Engineer: An isoleucine juts from an alanine-rich helix on our target, a RusA family crossover junction endodeoxyribonuclease from the Terrabacteria group. Facing it is a 65-residue minibinder.

The target sequence is: MSRLAFTVNGIPGAQGSKRHLGNGVLLESSKKVKPWRSDVKAAAEAALIASDTWDHCNPSAVDVTVTFLFQRPKSHYRTGARADQLRDDAPYYVTSRAAGDLDKLLRSSLDALTAAGVIADDSLVVTIIANKRYTRRNERPGALFDLITVRNLDRLEVSERREHGMPPVYRGQAVS

The starting binder is: MVRVTLELKKGSKNYEERVEKINKLLVRQLLGTDDEDVDLSGYNFKSESVDGKTTFYAWPKGEPQ

In silico complex, binder last:
């Protein structure tokens, strides 16, 4: 079992890092806006560079867990001296149209994972656990990815496979 | 500023080589290019490690972090 975990910074969806390339300070720099998909791809590529176990593995089945993180808009907060407090009617869940549909966020993210070389094809994903929520204190908008390889072999053991005339399976062996 | 948080520990196998590749990738992200040959001399870099995770940062020189 191998695990790959990483954080993507940006605004999830078609407008990932688009509005100000990270901060309002960069707005005047005339830098190009990048789509969310490219932010996910870059973070996934960095995660492969950092991994001892995932890089160059070709898992045959993968579980994907992802949490999309959205900045709360200022309109959810009180005004004046209590501006650090949420209004009583502030929504708990991310349900605005601007945040986008969870399934479309997943599609863009899975395409980025394939493009980064994290998975060979999105058909290998056998479980998805996905959610979207607002950022907590000290969190930046983006996404939290946690991928785990899963066993994709029938319950037959090596000895049972030999009894039925099947070739042996050698786990963990690499061809140099 | 761009950043990425990875499960990479300081002092692990090939850490310095991996950091160099990660820094190049972050600069490519800042520039919006897929070019493999990027000049790192115009950028600041830092890393912060907490609970077995390391966050890598890159930003242009002359800009506050």
């Amino acid at each position: 079992m191998s695990r790959l975990a990483f954080t993507v910074n940006g605004i999830p969806g078609a407008q990932g890092s688009k509005r100000h390339l990270g901060n309002g300070v960069l707005l005047e720099s005339s830098k190009k806006v990048k789509p969310w998909r490219s932010d996910v791809k870059a973070a996934a590529e960095a995660a492969l560079i950092a991994s001892d176990t995932w890089d160059h593995c070709n898992p045959s089945a993968v579980d994907v867990t992802v949490t999309f993180l959205f900045q709360r808009p200022k309109s959810h907060y009180r005004t004046g001296a209590r501006a650090d407090q949420l209004r009583d009617d502030a929504p708990y869940y991310v349900t605005s149209r601007a945040a986008g549909d969870l399934d479309k966020l997943l599609r863009s993210s899975l395409d980025a994972l394939t493009a980064a070389g994290v998975i060979a094809d999105d058909s290998l994903v056998v479980t998805i656990i996905a959610n979207k929520r607002y950022t907590r204190r000290n969190e930046r908008p983006g996404a939290l990815f946690d991928l785990i390889t899963v066993r994709n072999l029938d319950r037959l053991e090596v000895s049972e496979r030999r009894e039925h005339g099947m070739p042996p399976v050698y786990r963990g062996q690499a061809v140099s | 500023m761009v950043r990425v948080t990875l499960e990479l520990k300081k002092g692990s196998k090939n850490y310095e080589e991996r950091v160099e590749k990660i820094n190049k990738l972050l600069v490519r992200q800042l520039l919006g290019t897929d070019d493999e040959d990027v000049d790192l001399s115009g950028y600041n870099f830092k890393s912060e490690s907490v609970d077995g995770k390391t966050t890598f940062y890159a930003w242009p020189k002359g800009e506050p972090q």

Analyst: Every structure and binding effect we discuss is computed, and none is measured.

Engineer: The first trial is R18K. In the binder's helix, Arg18 lies against target Ile49 and Ala50, hydrogen-bonds to the backbone of Ile49 and Ser51, and forms a salt bridge with Asp52. Does the variant bind better or worse than the start?

Analyst: Better; predicted binding improves, and R18K carries forward. Lysine keeps the salt bridge, touches target Ala50 and hydrogen-bonds to its backbone. Its compact charged tip may fit the end of the target helix better than arginine's broad one.

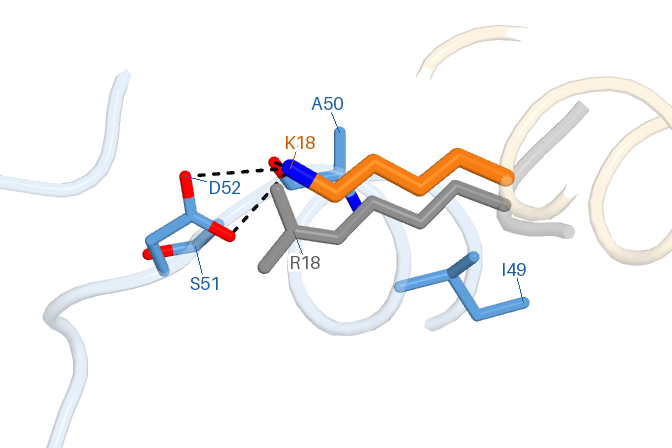
R18K beside target Ile49, Ala50, Ser51 and Asp52, with the old side chain gray, the new one orange and target residues blue. These views use one predicted model apiece and draw its polar contacts as dashes; a bond that most other predictions lack is treated as absent in the text.

Engineer: K18L replaces that lysine, paired with target Asp52, with leucine. Is it predicted to strengthen or weaken binding?

Analyst: To weaken it greatly, so Lys18 stays. No reliable bound arrangement emerges, which leaves no contacts to inspect. Leucine's inability to form a salt bridge or side-chain hydrogen bond is a plausible cause.

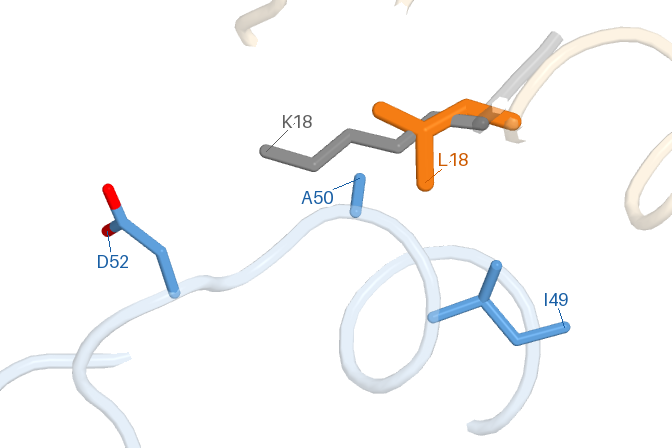
K18L with target Ile49, Ala50 and Asp52.

Engineer: Binder Leu25, in the same helix, rests on target Ala42, Glu45 and Ala46. Does L25V damage binding?

Analyst: It doesn't; modelled binding improves, and the edit is kept. Valine touches target Ala42 and Glu45, while binder Asp34 gains a salt bridge with target Lys41. A shorter side chain may let the two helices settle together more comfortably.

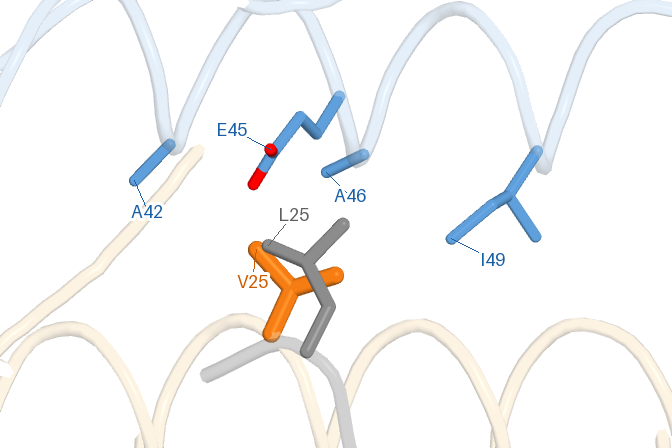
L25V with target Ala42, Glu45, Ala46 and Ile49.

Engineer: Gly32, in a binder loop, only grazes target Lys34. Does G32W retain, exceed or fall short of the binding of the best design so far?

Analyst: It retains it in the prediction, and Gly32 stays. Tryptophan spreads over target Lys32, Val33, Lys34 and Pro35. Binder Leu6 also gains contact with target Ala50, and binder Gln29 a hydrogen bond to target Ser38. The contacts don't explain why this brings no benefit.

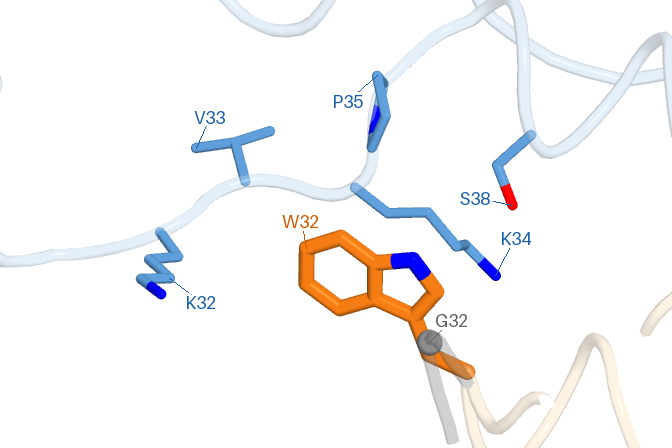
G32W with target Lys32, Val33, Lys34, Pro35 and Ser38.

Engineer: Ile22, in the binder's helix, sits against target Ala46 and Ile49. Will I22R let the binder engage more strongly?

Analyst: No, far less strongly by prediction, so Ile22 remains. The binder can't be placed with confidence. I infer that a long, charged side chain is poorly accommodated on this nonpolar patch, where it would shed water with little compensation.

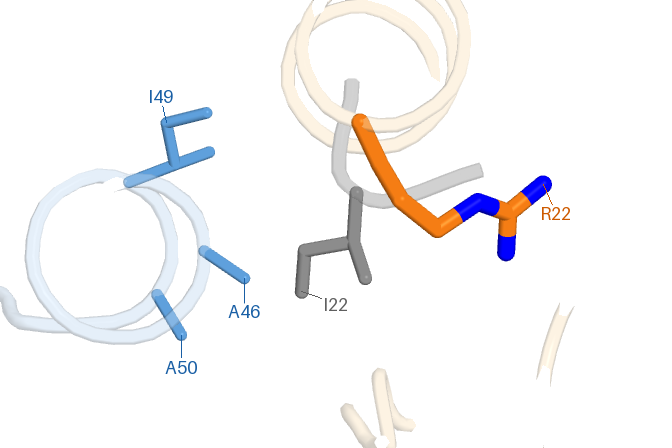
I22R with target Ala46, Ile49 and Ala50.

Engineer: Binder Leu8, in a loop, touches target Ala50. If I order L8V, should I expect better or worse binding?

Analyst: Neither; expect about the same, and the edit isn't kept. Valine still reaches target Ala50, so either hydrophobic side chain seems adequate there.

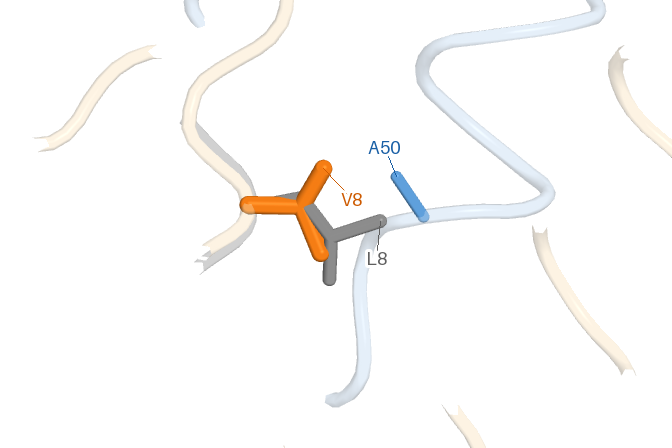
L8V with target Ala50.

Engineer: Binder Lys18 now lies along target Ile49 and Ala50, bonding to the Ala50 backbone and pairing with Asp52. Is K18Y predicted to strengthen or weaken binding?

Analyst: To weaken it sharply, so lysine stays. Tyrosine touches the same residues and hydrogen-bonds to target Asp52, but the salt bridge and backbone bond go, and binder Ile22 loses contact with target Ile49. A neutral hydroxyl probably can't replace the charge, and the ring may disturb its neighbors.

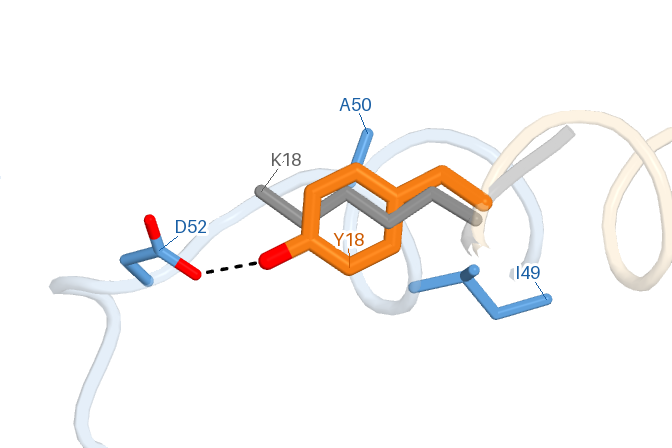
K18Y with target Ile49, Ala50 and Asp52.

Engineer: Lys21, in the binder's helix, leans on target Ile49. Assess whether K21V damages binding.

Analyst: It does; predicted binding suffers badly, and the edit is dropped. Valine still touches target Ile49, so the contacts alone don't account for the loss. Lysine's reach, charge or greater preference for helices could matter.

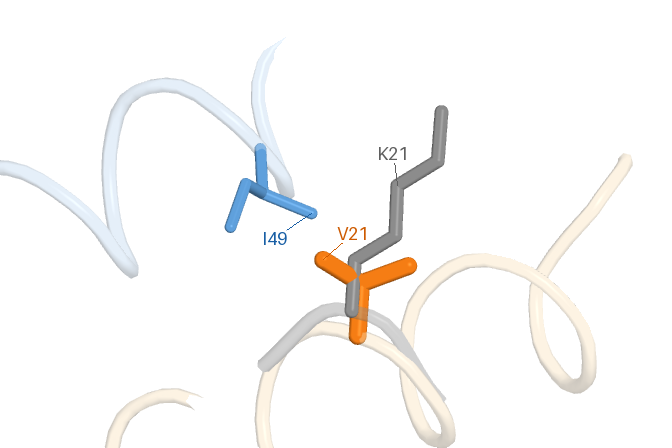
K21V with target Ile49.

Engineer: Arg3, on the binder's first strand, contacts target Asn9 and Arg140, bringing two positive charges close. Does R3S retain, exceed or fall short of the binding of the best design so far?

Analyst: It exceeds it in the model, so R3S joins R18K+L25V. Binder Ser3 and Thr5 both hydrogen-bond to target Asn9, and binder Tyr57 now lies against target Arg140 and hydrogen-bonds to it. The small, neutral serine likely relieves repulsion and makes room for these contacts.

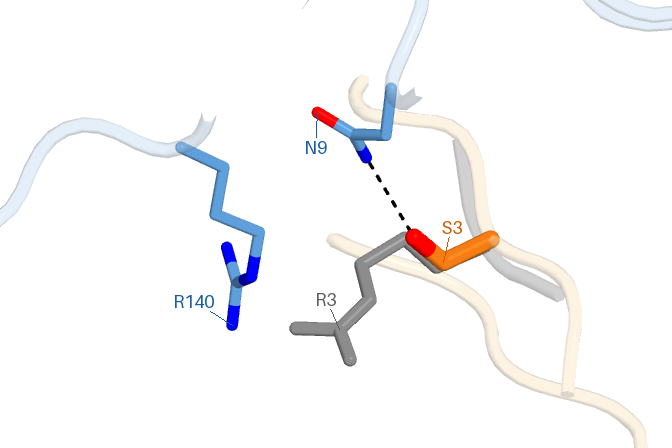
R3S with target Asn9 and Arg140.

Engineer: Lys13, in a binder loop, just brushes target Asp52. Will K13H make the binder hold on more strongly?

Analyst: No, about as strongly, as computed, and Lys13 stays. Histidine makes equally faint contact, suggesting this position is peripheral.

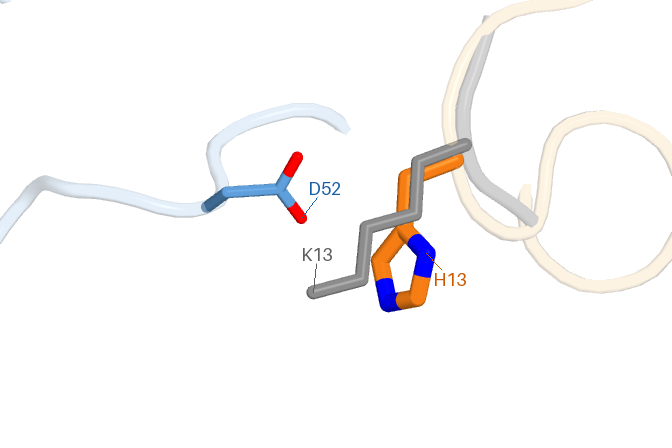
K13H with target Asp52.

Engineer: Gln29, in the binder's helix, hydrogen-bonds to target Asp39 and touches Ala42. Would Q29F bind better or worse?

Analyst: Neither; predicted binding is about level, so Gln29 remains. Phenylalanine gives up the hydrogen bond and covers target Lys34, Ser38, Asp39 and Ala42. Binder Leu6 picks up target Ala50, while binder Val4 loses target Ala46. The gains and losses may cancel.

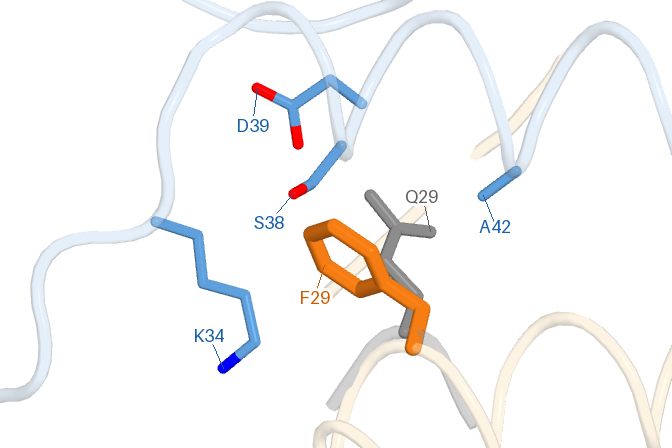
Q29F with target Lys34, Ser38, Asp39 and Ala42.

Engineer: Glu48, on the binder's second strand, hardly reaches target Arg140. Is the charge reversal E48K predicted to strengthen or weaken binding?

Analyst: Neither; predicted binding stays about the same, and the edit is set aside. Lysine makes no lasting target contact, so it is probably too distant for its charge to matter.

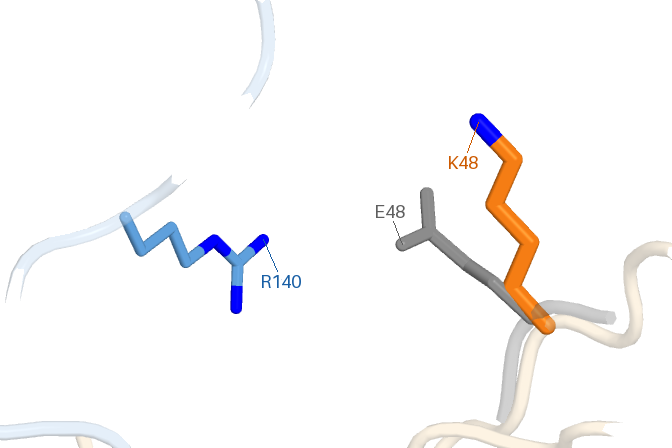
E48K with target Arg140.

Engineer: Asp34, in a binder loop, has that salt bridge with target Lys41. Does D34G harm binding?

Analyst: It doesn't; computed binding is stable, though without a gain Asp34 stays. Glycine has no consistent contact with the target. The bridge therefore seems to add little, which makes it a doubtful explanation for the benefit of L25V.

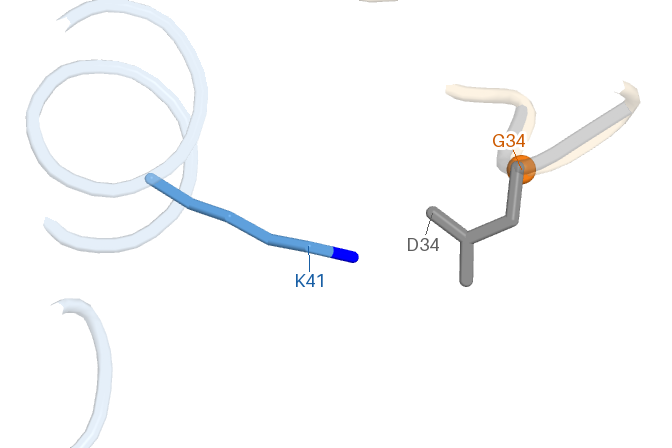
D34G with target Lys41.

Engineer: Leu6, on the binder's first strand, nestles against target Ala46 and Ala47. Does L6I match, exceed or fall short of the best design so far?

Analyst: It matches it in predicted binding, and Leu6 is kept. Isoleucine meets the same alanines, so this spot apparently tolerates different branching in a hydrophobic side chain of equal size.

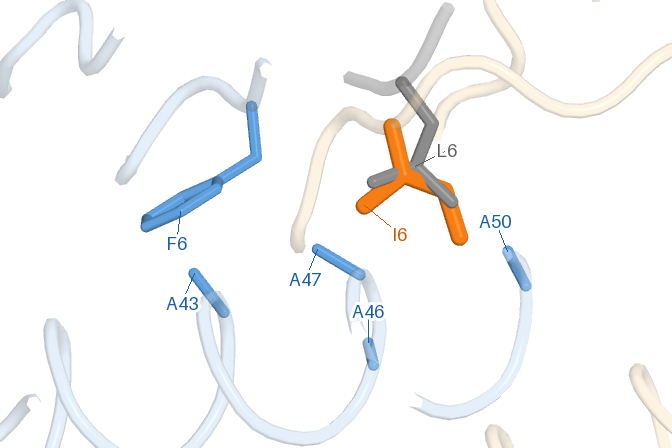
L6I with target Phe6, Ala43, Ala46, Ala47 and Ala50.

Engineer: K18T changes the binder lysine that links target Asp52 and the Ala50 backbone. Will threonine engage the target more strongly?

Analyst: No, less strongly in the model, so Lys18 remains. Threonine still touches target Ile49 and Ala50 but makes neither polar link, and binder Leu6 trades target Ala47 for Ala50. Leucine, tyrosine and threonine all lack the charge that arginine and lysine share, which points to the salt bridge. Why threonine costs less than the other two is unclear.

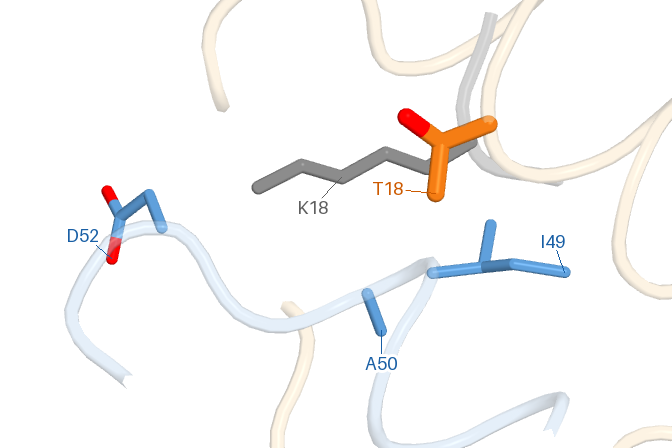
K18T with target Ile49, Ala50 and Asp52.

Engineer: Binder Glu7, in the loop after the first strand, forms a salt bridge with the target's Arg3. Should E7D strengthen or weaken binding?

Analyst: Neither; expected binding hardly moves, and Glu7 stays. The shorter aspartate only skims target Arg3 and Ala5, suggesting the bridge is dispensable.

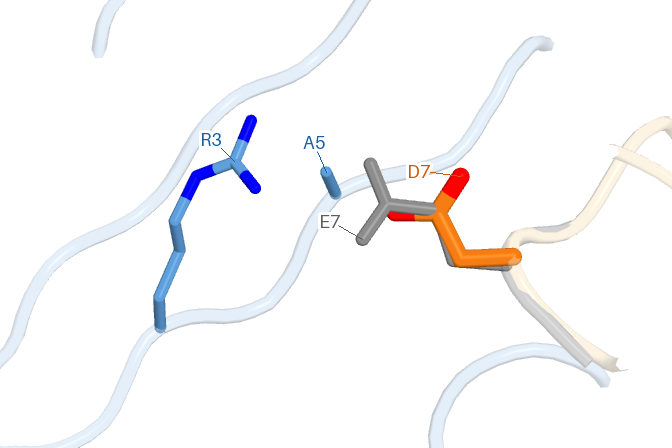
E7D with target Arg3 and Ala5.

Engineer: E7P puts proline in place of that same glutamate facing target Arg3. Does it damage binding?

Analyst: It doesn't; predicted binding holds steady, and the edit isn't carried forward. Proline makes only glancing contact with target Ala5. Both replacements lose the bridge at no evident cost, perhaps because water competes well for these charges.

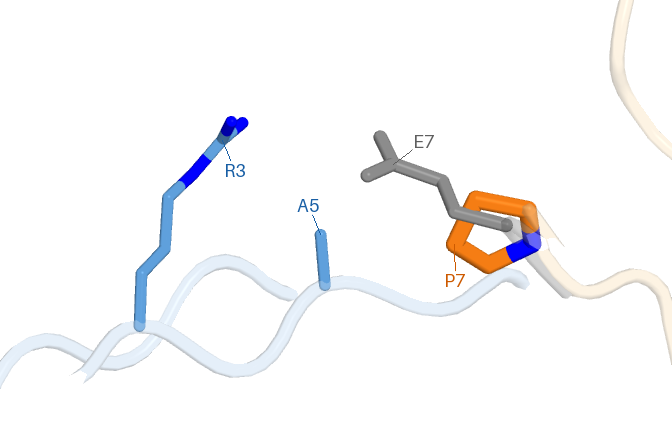
E7P with target Arg3 and Ala5.

Engineer: Which design comes out best overall?

Analyst: R3S+R18K+L25V, which is predicted to bind far better than the start and has a confidently modelled interface.

Its sequence is: MVSVTLELKKGSKNYEEKVEKINKVLVRQLLGTDDEDVDLSGYNFKSESVDGKTTFYAWPKGEPQ

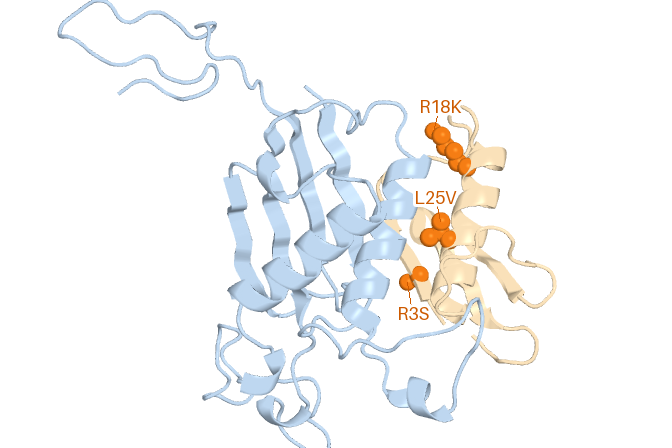
The whole final complex, with the target pale blue, the binder pale orange and the side chains of R3S+R18K+L25V as orange spheres.

Engineer: What does this target want from a binder?

Analyst: The predictions favor nonpolar side chains of modest size against its alanine-rich helix. Binder Val4, Leu6, Leu8, Ile22 and Val25 cover that surface, with valine preferred over leucine at 25 and conservative swaps tolerated at 6 and 8. At the end of that helix, they favor a positive charge at binder position 18, with lysine the best of those tried, reaching target Asp52 and the Ala50 backbone. Binder Lys21 is also worth keeping beside target Ile49.

Along the strand, binder Thr5 pairs backbone to backbone with target Thr7, although no trial tests it. A small polar residue is favored at binder position 3, where serine meets target Asn9 while binder Tyr57 engages target Arg140.

The predictions argue against arginine at binder positions 3 and 22, uncharged residues at 18 and valine at 21. They give little reward for aromatic bulk at binder positions 29 and 32, or for the salt bridges from 7 and 34. What they favor is a well-fitted nonpolar patch, flanked by a charge pair with target Asp52 on one side and hydrogen bonds to target Asn9 and Arg140 on the other.